# Editing a minibinder against an Ig-like domain-containing protein

The target is an Ig-like domain-containing protein from Cucujiformia.

Target sequence: MEESYFDIIDIQAQAEIQGAPELYIRAGSLLRLVCTLKHSTEPPAFVFWFHEQRMINYDQGISVVESRSSSILHLQDADKSHNGNYTCSPSNAVPASINVHVLNATADLKSISS

Starting binder: NPLSAKAKRVGRRIFKKFAKLNEKLAKKGQEELVKAFGADFMELNQKLQREYGPPTDESLEELEEKLDEIVEKYEKLLEEKEAQ

Computed backbone of the complex, before any changes:
């Protein structure tokens, strides 16, 4: 009996974003998303970051730092326009997504008042 | 393990080709086309990963070839929108 079934399952590299599926941050803070590759033996040829399916790697205010098996997106001074779905799409792994929720301080106070 | 020189070149070309049209569509305010273009590319990349597993020279060449087709599709759609 061949071992190919288990080999197929084990070779599928997958991206993971720390904190998925949901991240809540305060307006004005740093948005930092860490995408790591799991089950990959090689670094990717590229990693795309999408916000609501639009590539953001070169957007003003965005910086992306690549390392051995990770890609880290930084965005200073987050606001409500940064709400929504972010996707890390490496060339050599199944992509991962996270939903980001930027909270206003005023909205936080109203939601917790009784 | 470092990437091969060929894989780095092909990956850089793919990234630059995608980025060029993405920026053009965004600059022209074509939000619907920007999102559709990104979605088509993400689907293509995932499909090829399922078919080939880890990237190969062949799968990266196919990804670039198919990206060229997607780019042509969206450039044509942009022209149609601007002609209206």
């Amino acid at each position: 009996m061949e071992e190919s079934y288990f080999d197929i399952i084990d070779i599928q590299a997958q991206a993971e974003i720390q904190g998925a599926p949901e991240l809540y941050i305060r307006a004005g803070s740093l948005l930092r998303l860490v995408c790591t590759l799991k089950h990959s033996t090689e670094p990717p040829a590229f990693v795309f970051w999408f916000h609501e399916q639009r590539m953001i790697n070169y957007d003003q205010g965005i910086s992306v730092v690549e390392s051995r098996s990770s890609s880290i997106l930084h965005l200073q001074d987050a606001d409500k326009s940064h709400n929504g779905n972010y996707t890390c799409s490496p060339s050599n792994a199944v992509p991962a997504s996270i939903n980001v929720h930027v909270l206003n301080a005023t909205a936080d106070l109203k939601s917790i008042s009784s | 393990n470092p990437l091969s020189a060929k894989a780095k070149r092909v990956g850089r070309r793919i990234f630059k080709k995608f980025a060029k049209l993405n920026e053009k569509l965004a600059k022209k305010g074509q939000e619907e086309l920007v999102k559709a273009f990104g979605a088509d590319f993400m689907e293509l990349n995932q499909k090829l990963q399922r078919e080939y597993g880890p990237p190969t020279d062949e799968s990266l060449e196919e990804l670039e070839e198919k990206l060229d087709e997607i780019v042509e599709k969206y450039e044509k759609l942009l022209e149609e929108k601007e002609a209206q």

All structures and binding outcomes here are computed, not measured.

## Step 1

What does Phe18Val + Asn22Gln do? In binder helix 1, Phe18 lies against target Phe48, Phe50 and Met55, while Asn22 touches Met55 and hydrogen-bonds to its backbone.

Predicted affinity is much higher, and this becomes the baseline. Val18 retains only target Met55, while Gln22 keeps the backbone bond. The longer amide may reach it more comfortably, though the contacts do not explain the gain.

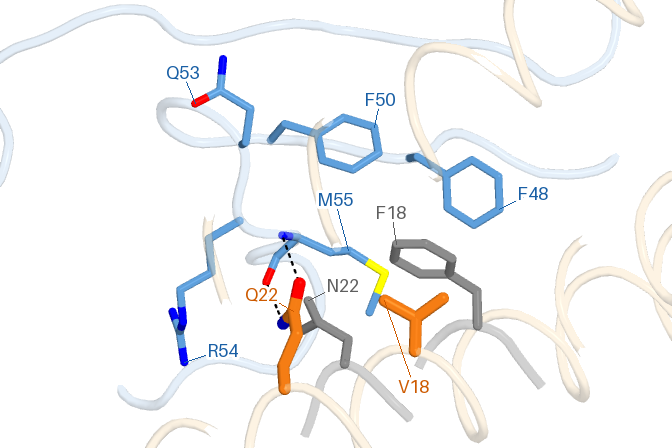
Asn22Gln + Phe18Val near target Phe48, Phe50 and Met55, with old side chains gray, new ones orange and target residues blue. These views use one predicted model apiece and draw its polar contacts as dashes; only those that persist from model to model count as bonds in the text.

## Step 2

In helix 2, Met42 meets target Phe50, Gln53 and Thr87, and Arg50 grazes target Gln12. How does Met42Thr + Arg50Asn fare?

Predicted affinity is much lower. Asn50 still grazes target Gln12, but Thr42 only brushes Phe50. Threonine is probably too short to replace methionine's packing.

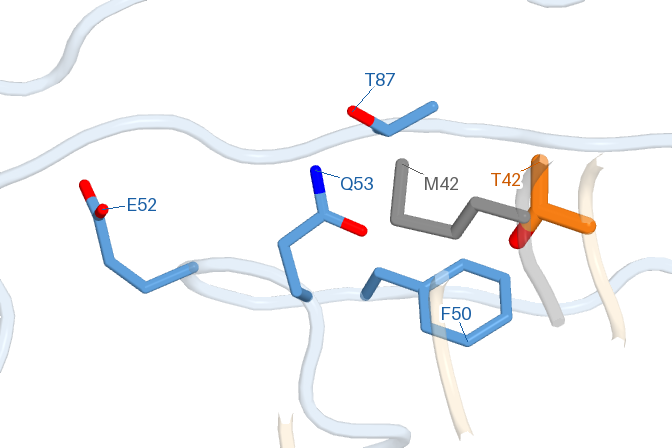
Met42Thr beside target Phe50, Gln53 and Thr87.

## Step 3

What follows from Ala7Ser + Phe41Pro + Gln46Lys? Ala7 skims target Ala45 and Phe46, Phe41 rests on target Phe48 and Phe50, and Gln46 meets target Pro95.

Predicted affinity is far lower, with no reliable placement of the binder. Pro41 is a plausible cause, since it removes an aromatic ring and can disrupt helix 2.

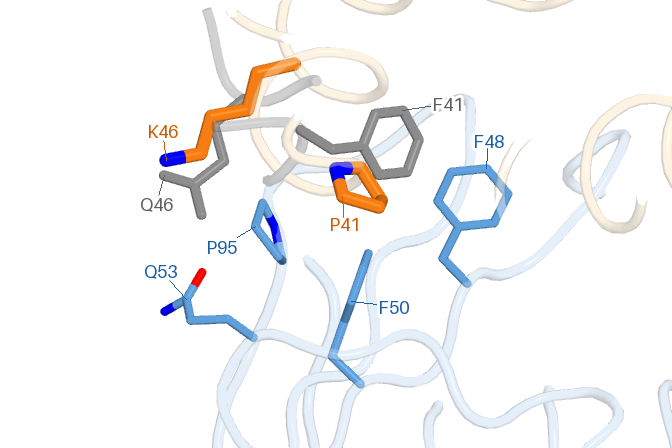
Phe41Pro + Gln46Lys with target Phe48, Phe50 and Pro95.

## Step 4

Gly38 lightly touches target Gln53. Gln49 hydrogen-bonds to the backbone of target Pro90, Ser91 and Ala93, and through its own backbone to Gln12. What about Gly38Gln + Gln49Glu?

The pair gives much lower predicted affinity and no dependable pose. Glutamate cannot donate hydrogen bonds to backbone carbonyls as glutamine can, and Gln38 may add crowding.

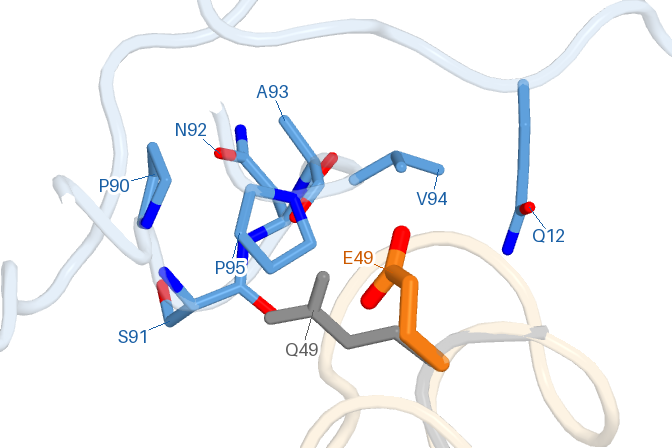
Gln49Glu, laid onto the baseline's pose, beside target Pro90 through Pro95.

## Step 5

How does Lys8Pro + Gly38Ala + Gly53Phe compare? Lys8 has no lasting target contact, Gly38 brushes target Gln53, and the binder's loop residue Gly53 brushes target Gln12.

Predicted affinity is much lower. Ala38 now rests on target Gln53, while Pro8 and Phe53 merely graze target Ala45 and Asn92, respectively. Binder Pro55 loses target Ser91. Proline in helix 1 or the loss of a flexible loop glycine could strain the fold.

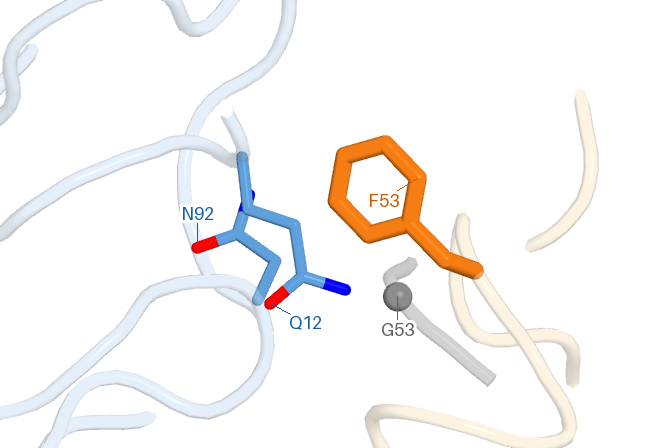
Gly53Phe near target Gln12 and Asn92.

## Step 6

Gln22 hydrogen-bonds to the backbone of target Met55, and Val34 in helix 2 leans on target Arg54. What does Gln22Arg + Val34Ile bring?

It brings far lower predicted affinity and an uncertain pose. Arg22 may fit the backbone site poorly and puts positive charge near target Arg54, though Ile34 could contribute.

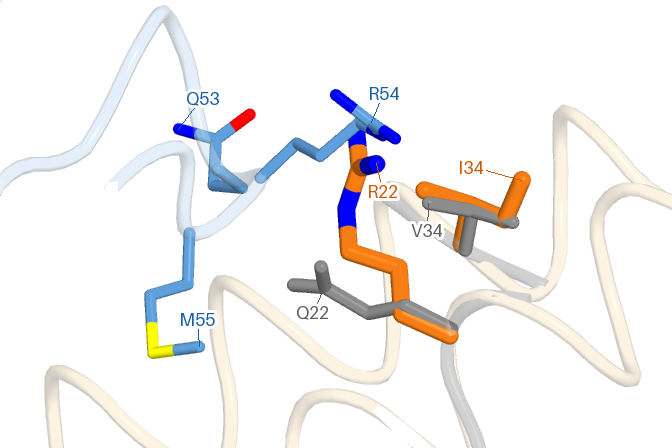
Gln22Arg + Val34Ile, laid onto the baseline's pose, near target Gln53, Arg54 and Met55.

## Step 7

What happens with Ala19Gly + Gln22Ala + Phe41Leu? Ala19 skims target Met55 and Tyr58, Gln22 bonds to Met55, and Phe41 contacts target Phe48 and Phe50.

Predicted affinity is again much lower, and no convincing pose emerges. Alanine cannot make the side-chain hydrogen bond, leucine lacks a ring, and glycine tends to loosen helices. Any of these could matter.

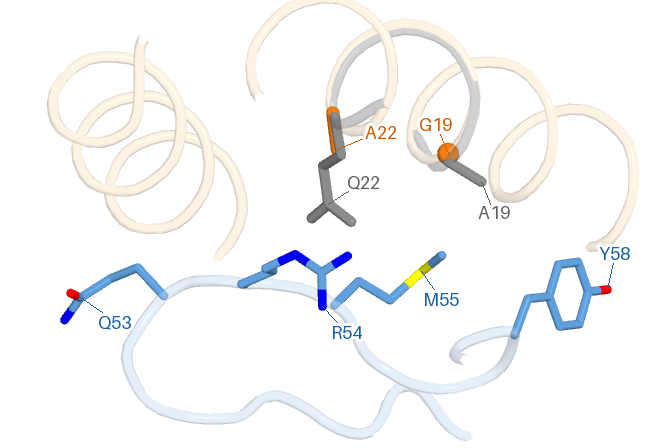
Gln22Ala + Ala19Gly, laid onto the baseline's pose, near target Arg54, Met55 and Tyr58.

## Step 8

Phe15 in helix 1 sits among target Phe46, Phe48, Met55, Asn57 and Tyr58, while Ala39 touches target Gln53. What is the effect of Phe15Met + Ala39Lys?

Predicted affinity is higher, making this the baseline. Met15 keeps those partners except target Phe46, and Lys39 still meets Gln53. Flexible methionine may settle into the patch more easily than a rigid ring, but neither edit is tested alone.

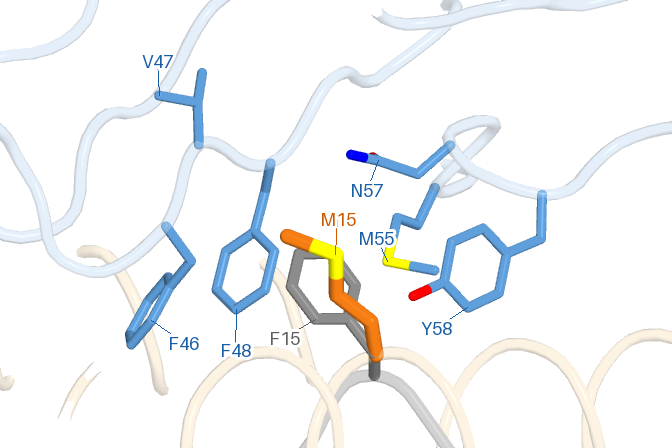
Phe15Met among target Phe46, Phe48, Met55, Asn57 and Tyr58.

## Step 9

Where does Val34His + Gln49Glu lead? In this baseline, Val34 just reaches target Arg54 and Gln49 lies against target Ala93.

It leads to much lower predicted affinity. His34 sits more firmly on target Arg54, but Glu49 only skims Ala93, Val94 and Pro95. Together with step 4, this suggests that the target loop disfavors a carboxylate here.

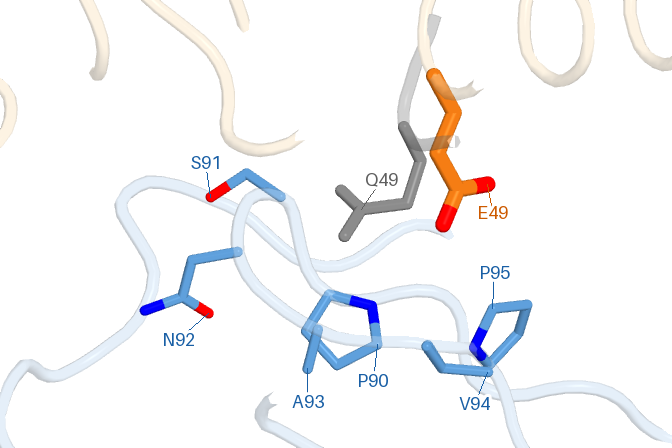
Gln49Glu beside target Ala93, Val94 and Pro95.

## Step 10

Lys16 grazes target Tyr58, while Gln22 rests on target Arg54 and bonds to the Met55 backbone. How does Lys16Ile + Gln22Tyr perform?

Predicted affinity is far lower, with no trustworthy pose. Since Lys16 touches so little, the likelier cause is that a bulky tyrosine cannot reproduce Gln22's bonding geometry.

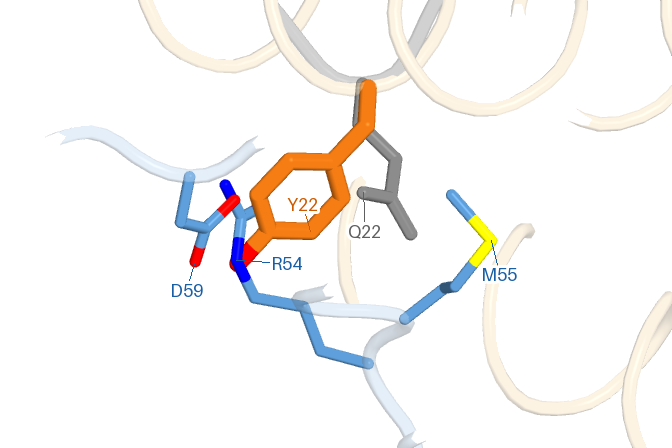
Gln22Tyr, laid onto the baseline's pose, near target Arg54, Met55 and Asp59.

## Step 11

What comes of Ala7Gly + Lys16Pro + Pro55Asp? Ala7 brushes target Ala45 and Phe46, Lys16 brushes target Tyr58, and the binder's loop residue Pro55 lies on target Ser91 and Asn92.

Predicted affinity is about the same, so the baseline stays. Gly7 and Pro16 keep the light contacts, and Asp55 adds hydrogen bonds to target Ser91 and the Ala45 backbone. These bonds may be offset by desolvating a charge or weakening helix 1.

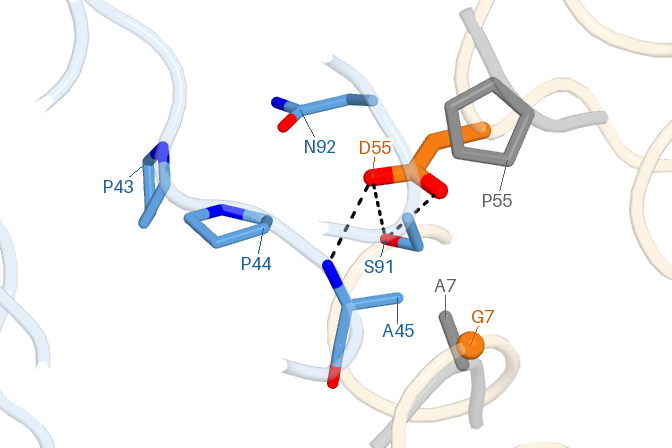
Pro55Asp + Ala7Gly near target Ala45, Ser91 and Asn92.

## Step 12

In helix 1, Lys8 touches target Ala45 and Gly11 skims target Phe46. What does Lys8Trp + Gly11Tyr change?

Predicted affinity is essentially unchanged, and the edits are not kept. Trp8 covers target Ala45 and Phe46, and Tyr11 meets Phe46 and Phe48. However, binder Ile14 loses target Phe48, and binder Asn45 loses a hydrogen bond to target Ser89. The rings may simply trade old contacts for new.

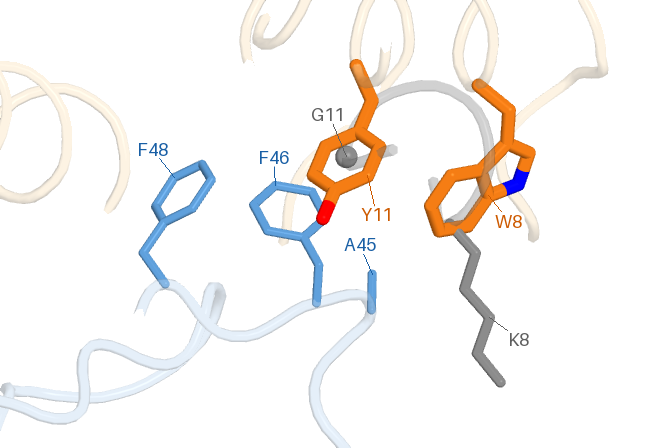
Gly11Tyr + Lys8Trp beside target Ala45, Phe46 and Phe48.

## Step 13

How does Pro2Asn + Gln22Met + Phe41Leu turn out? Pro2 has no stable target contact, Gln22 engages target Arg54 and Met55, and Phe41 meets target Phe48 and Phe50.

Predicted affinity is much lower, and the binder cannot be placed with confidence. Methionine resembles glutamine in size but lacks its amide, suggesting that filling the space is insufficient. Leu41 could also be responsible.

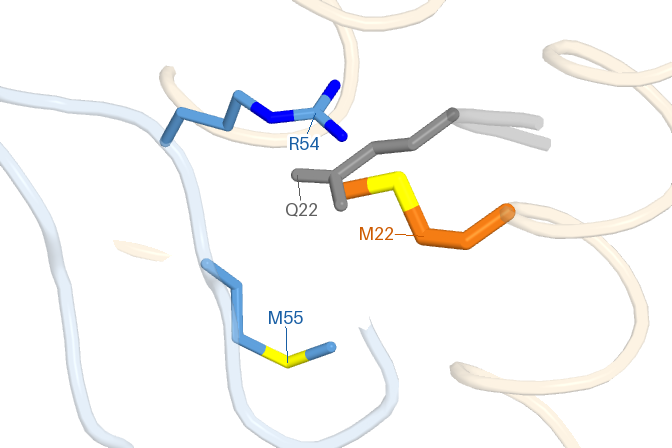
Gln22Met near target Arg54 and Met55.

## Step 14

Val18 touches target Met55, while Glu32 and Val71 make no persistent target contact. What does Val18Phe + Glu32Asp + Val71Ile do?

Predicted affinity is higher, and all three edits enter the baseline. Phe18 again spans target Phe48, Phe50 and Met55, while Asp32 and Ile71 stay off the interface. Binder Ile14, Phe41 and Asn45 gain target Phe46, although Phe41 loses Phe50. The restored ring is the likeliest contributor, which suggests that step 1's gain comes from Gln22.

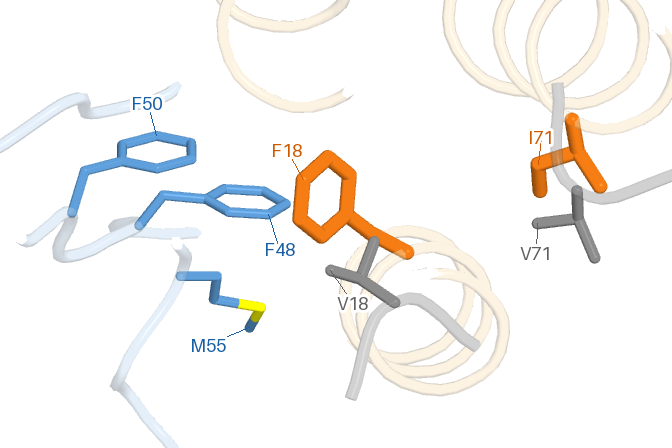
Val18Phe + Val71Ile, with target Phe48, Phe50 and Met55.

## Step 15

What is the result of Ala19Leu + Gln49Ser? Ala19 rests on target Tyr58, while Gln49 lies along target Ser91 to Ala93 and bonds to the backbone of Pro90, Ser91 and Ala93.

The result is much lower predicted affinity. Leu19 adds target Met55, but binder Phe18 loses Phe48. Ser49 touches target Ala93 and bonds through its backbone to Gln12, yet makes none of glutamine's bonds to the loop, probably because it is too short.

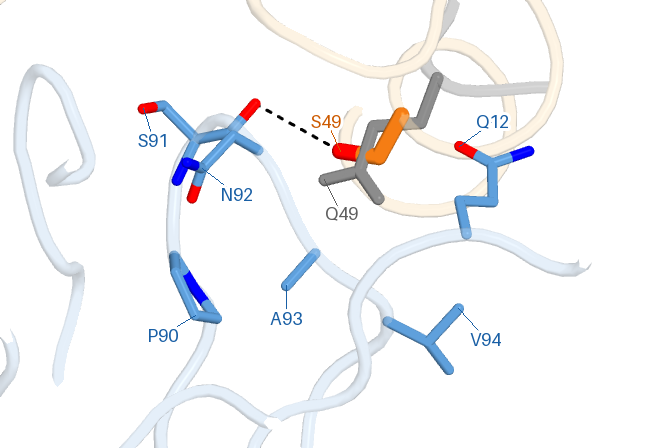
Gln49Ser near target Gln12 and Pro90 through Val94.

## Step 16

Met42 contacts target Phe50 and Gln53, and Gln49 bonds to the backbone of target Pro90, Ser91 and Ala93. How does Met42Thr + Gln49Thr compare?

Predicted affinity is lower. Thr42 only grazes target Phe50 and Ser89, while Thr49 touches Asn92 and retains just the bond to Ser91. Both positions appear to need more reach.

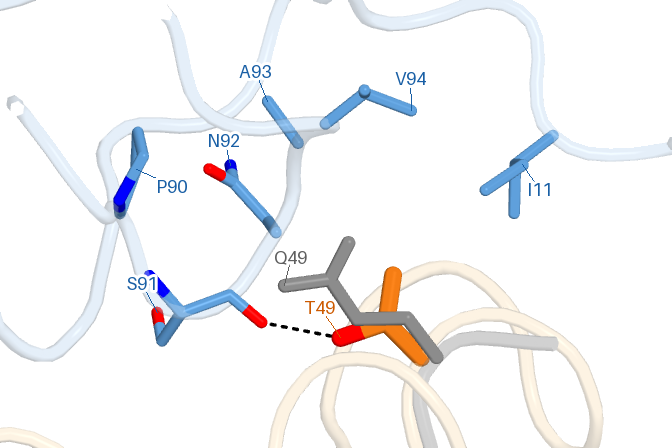
Gln49Thr beside target Pro90 through Val94.

## Step 17

What about Phe18Tyr + Glu31Asp + Lys35Arg? Phe18 spans target Phe48, Phe50 and Met55, Glu31 has no regular target contact, and Lys35 meets target Gln53.

Predicted affinity holds about level, so the baseline stays. Tyr18 and Arg35 keep the same partners, and Asp31 remains off the interface. These conservative swaps seem to preserve the fit.

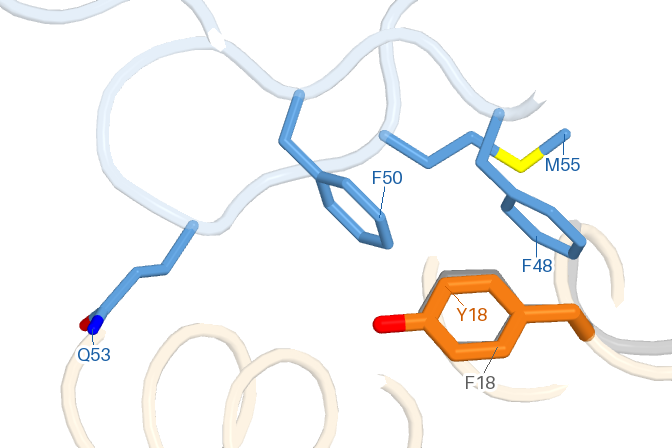
Phe18Tyr beside target Phe48, Phe50 and Met55.

## What this target wants from a binder

The best design comes from step 14 and differs from the start by Phe15Met + Asn22Gln + Glu32Asp + Ala39Lys + Val71Ile. Its predicted affinity is much higher than the start's, and its interface is modelled with confidence.

Final binder: NPLSAKAKRVGRRIMKKFAKLQEKLAKKGQEDLVKAFGKDFMELNQKLQREYGPPTDESLEELEEKLDEIIEKYEKLLEEKEAQ

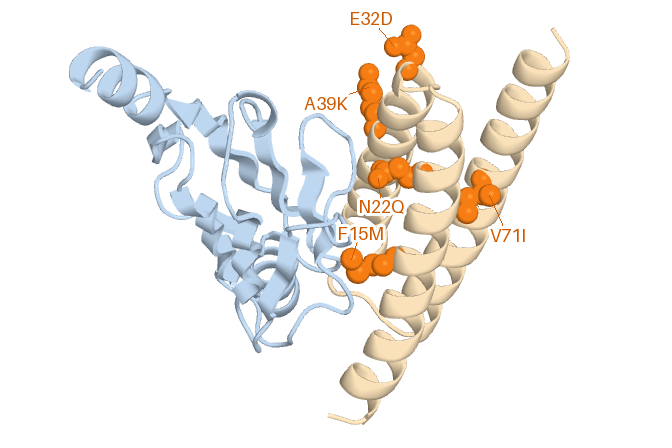
The final complex, with the target pale blue, the binder pale orange and side chains that differ from the start as orange spheres.

The predictions favor hydrophobic cover for target Phe46, Phe48, Phe50 and Met55. The binder supplies it with Ile14, flexible Met15, an aromatic ring at 18 (phenylalanine or tyrosine), Phe41 and the long side chain of Met42.

They also favor neutral amides that reach the target's backbone: binder Gln22 for target Met55, and binder Gln49, supported by Asn45, for the loop from Pro90 to Ala93. Every variant replacing either glutamine has lower predicted affinity, though each carries other edits too.

With that same caveat, the predictions argue against glutamate or short side chains at binder position 49, threonine at 42, and leucine or proline at 41. Extra rings at 8 and 11 add contacts without a predicted gain, so preserving the central packing and backbone hydrogen bonds appears to matter more than enlarging the interface.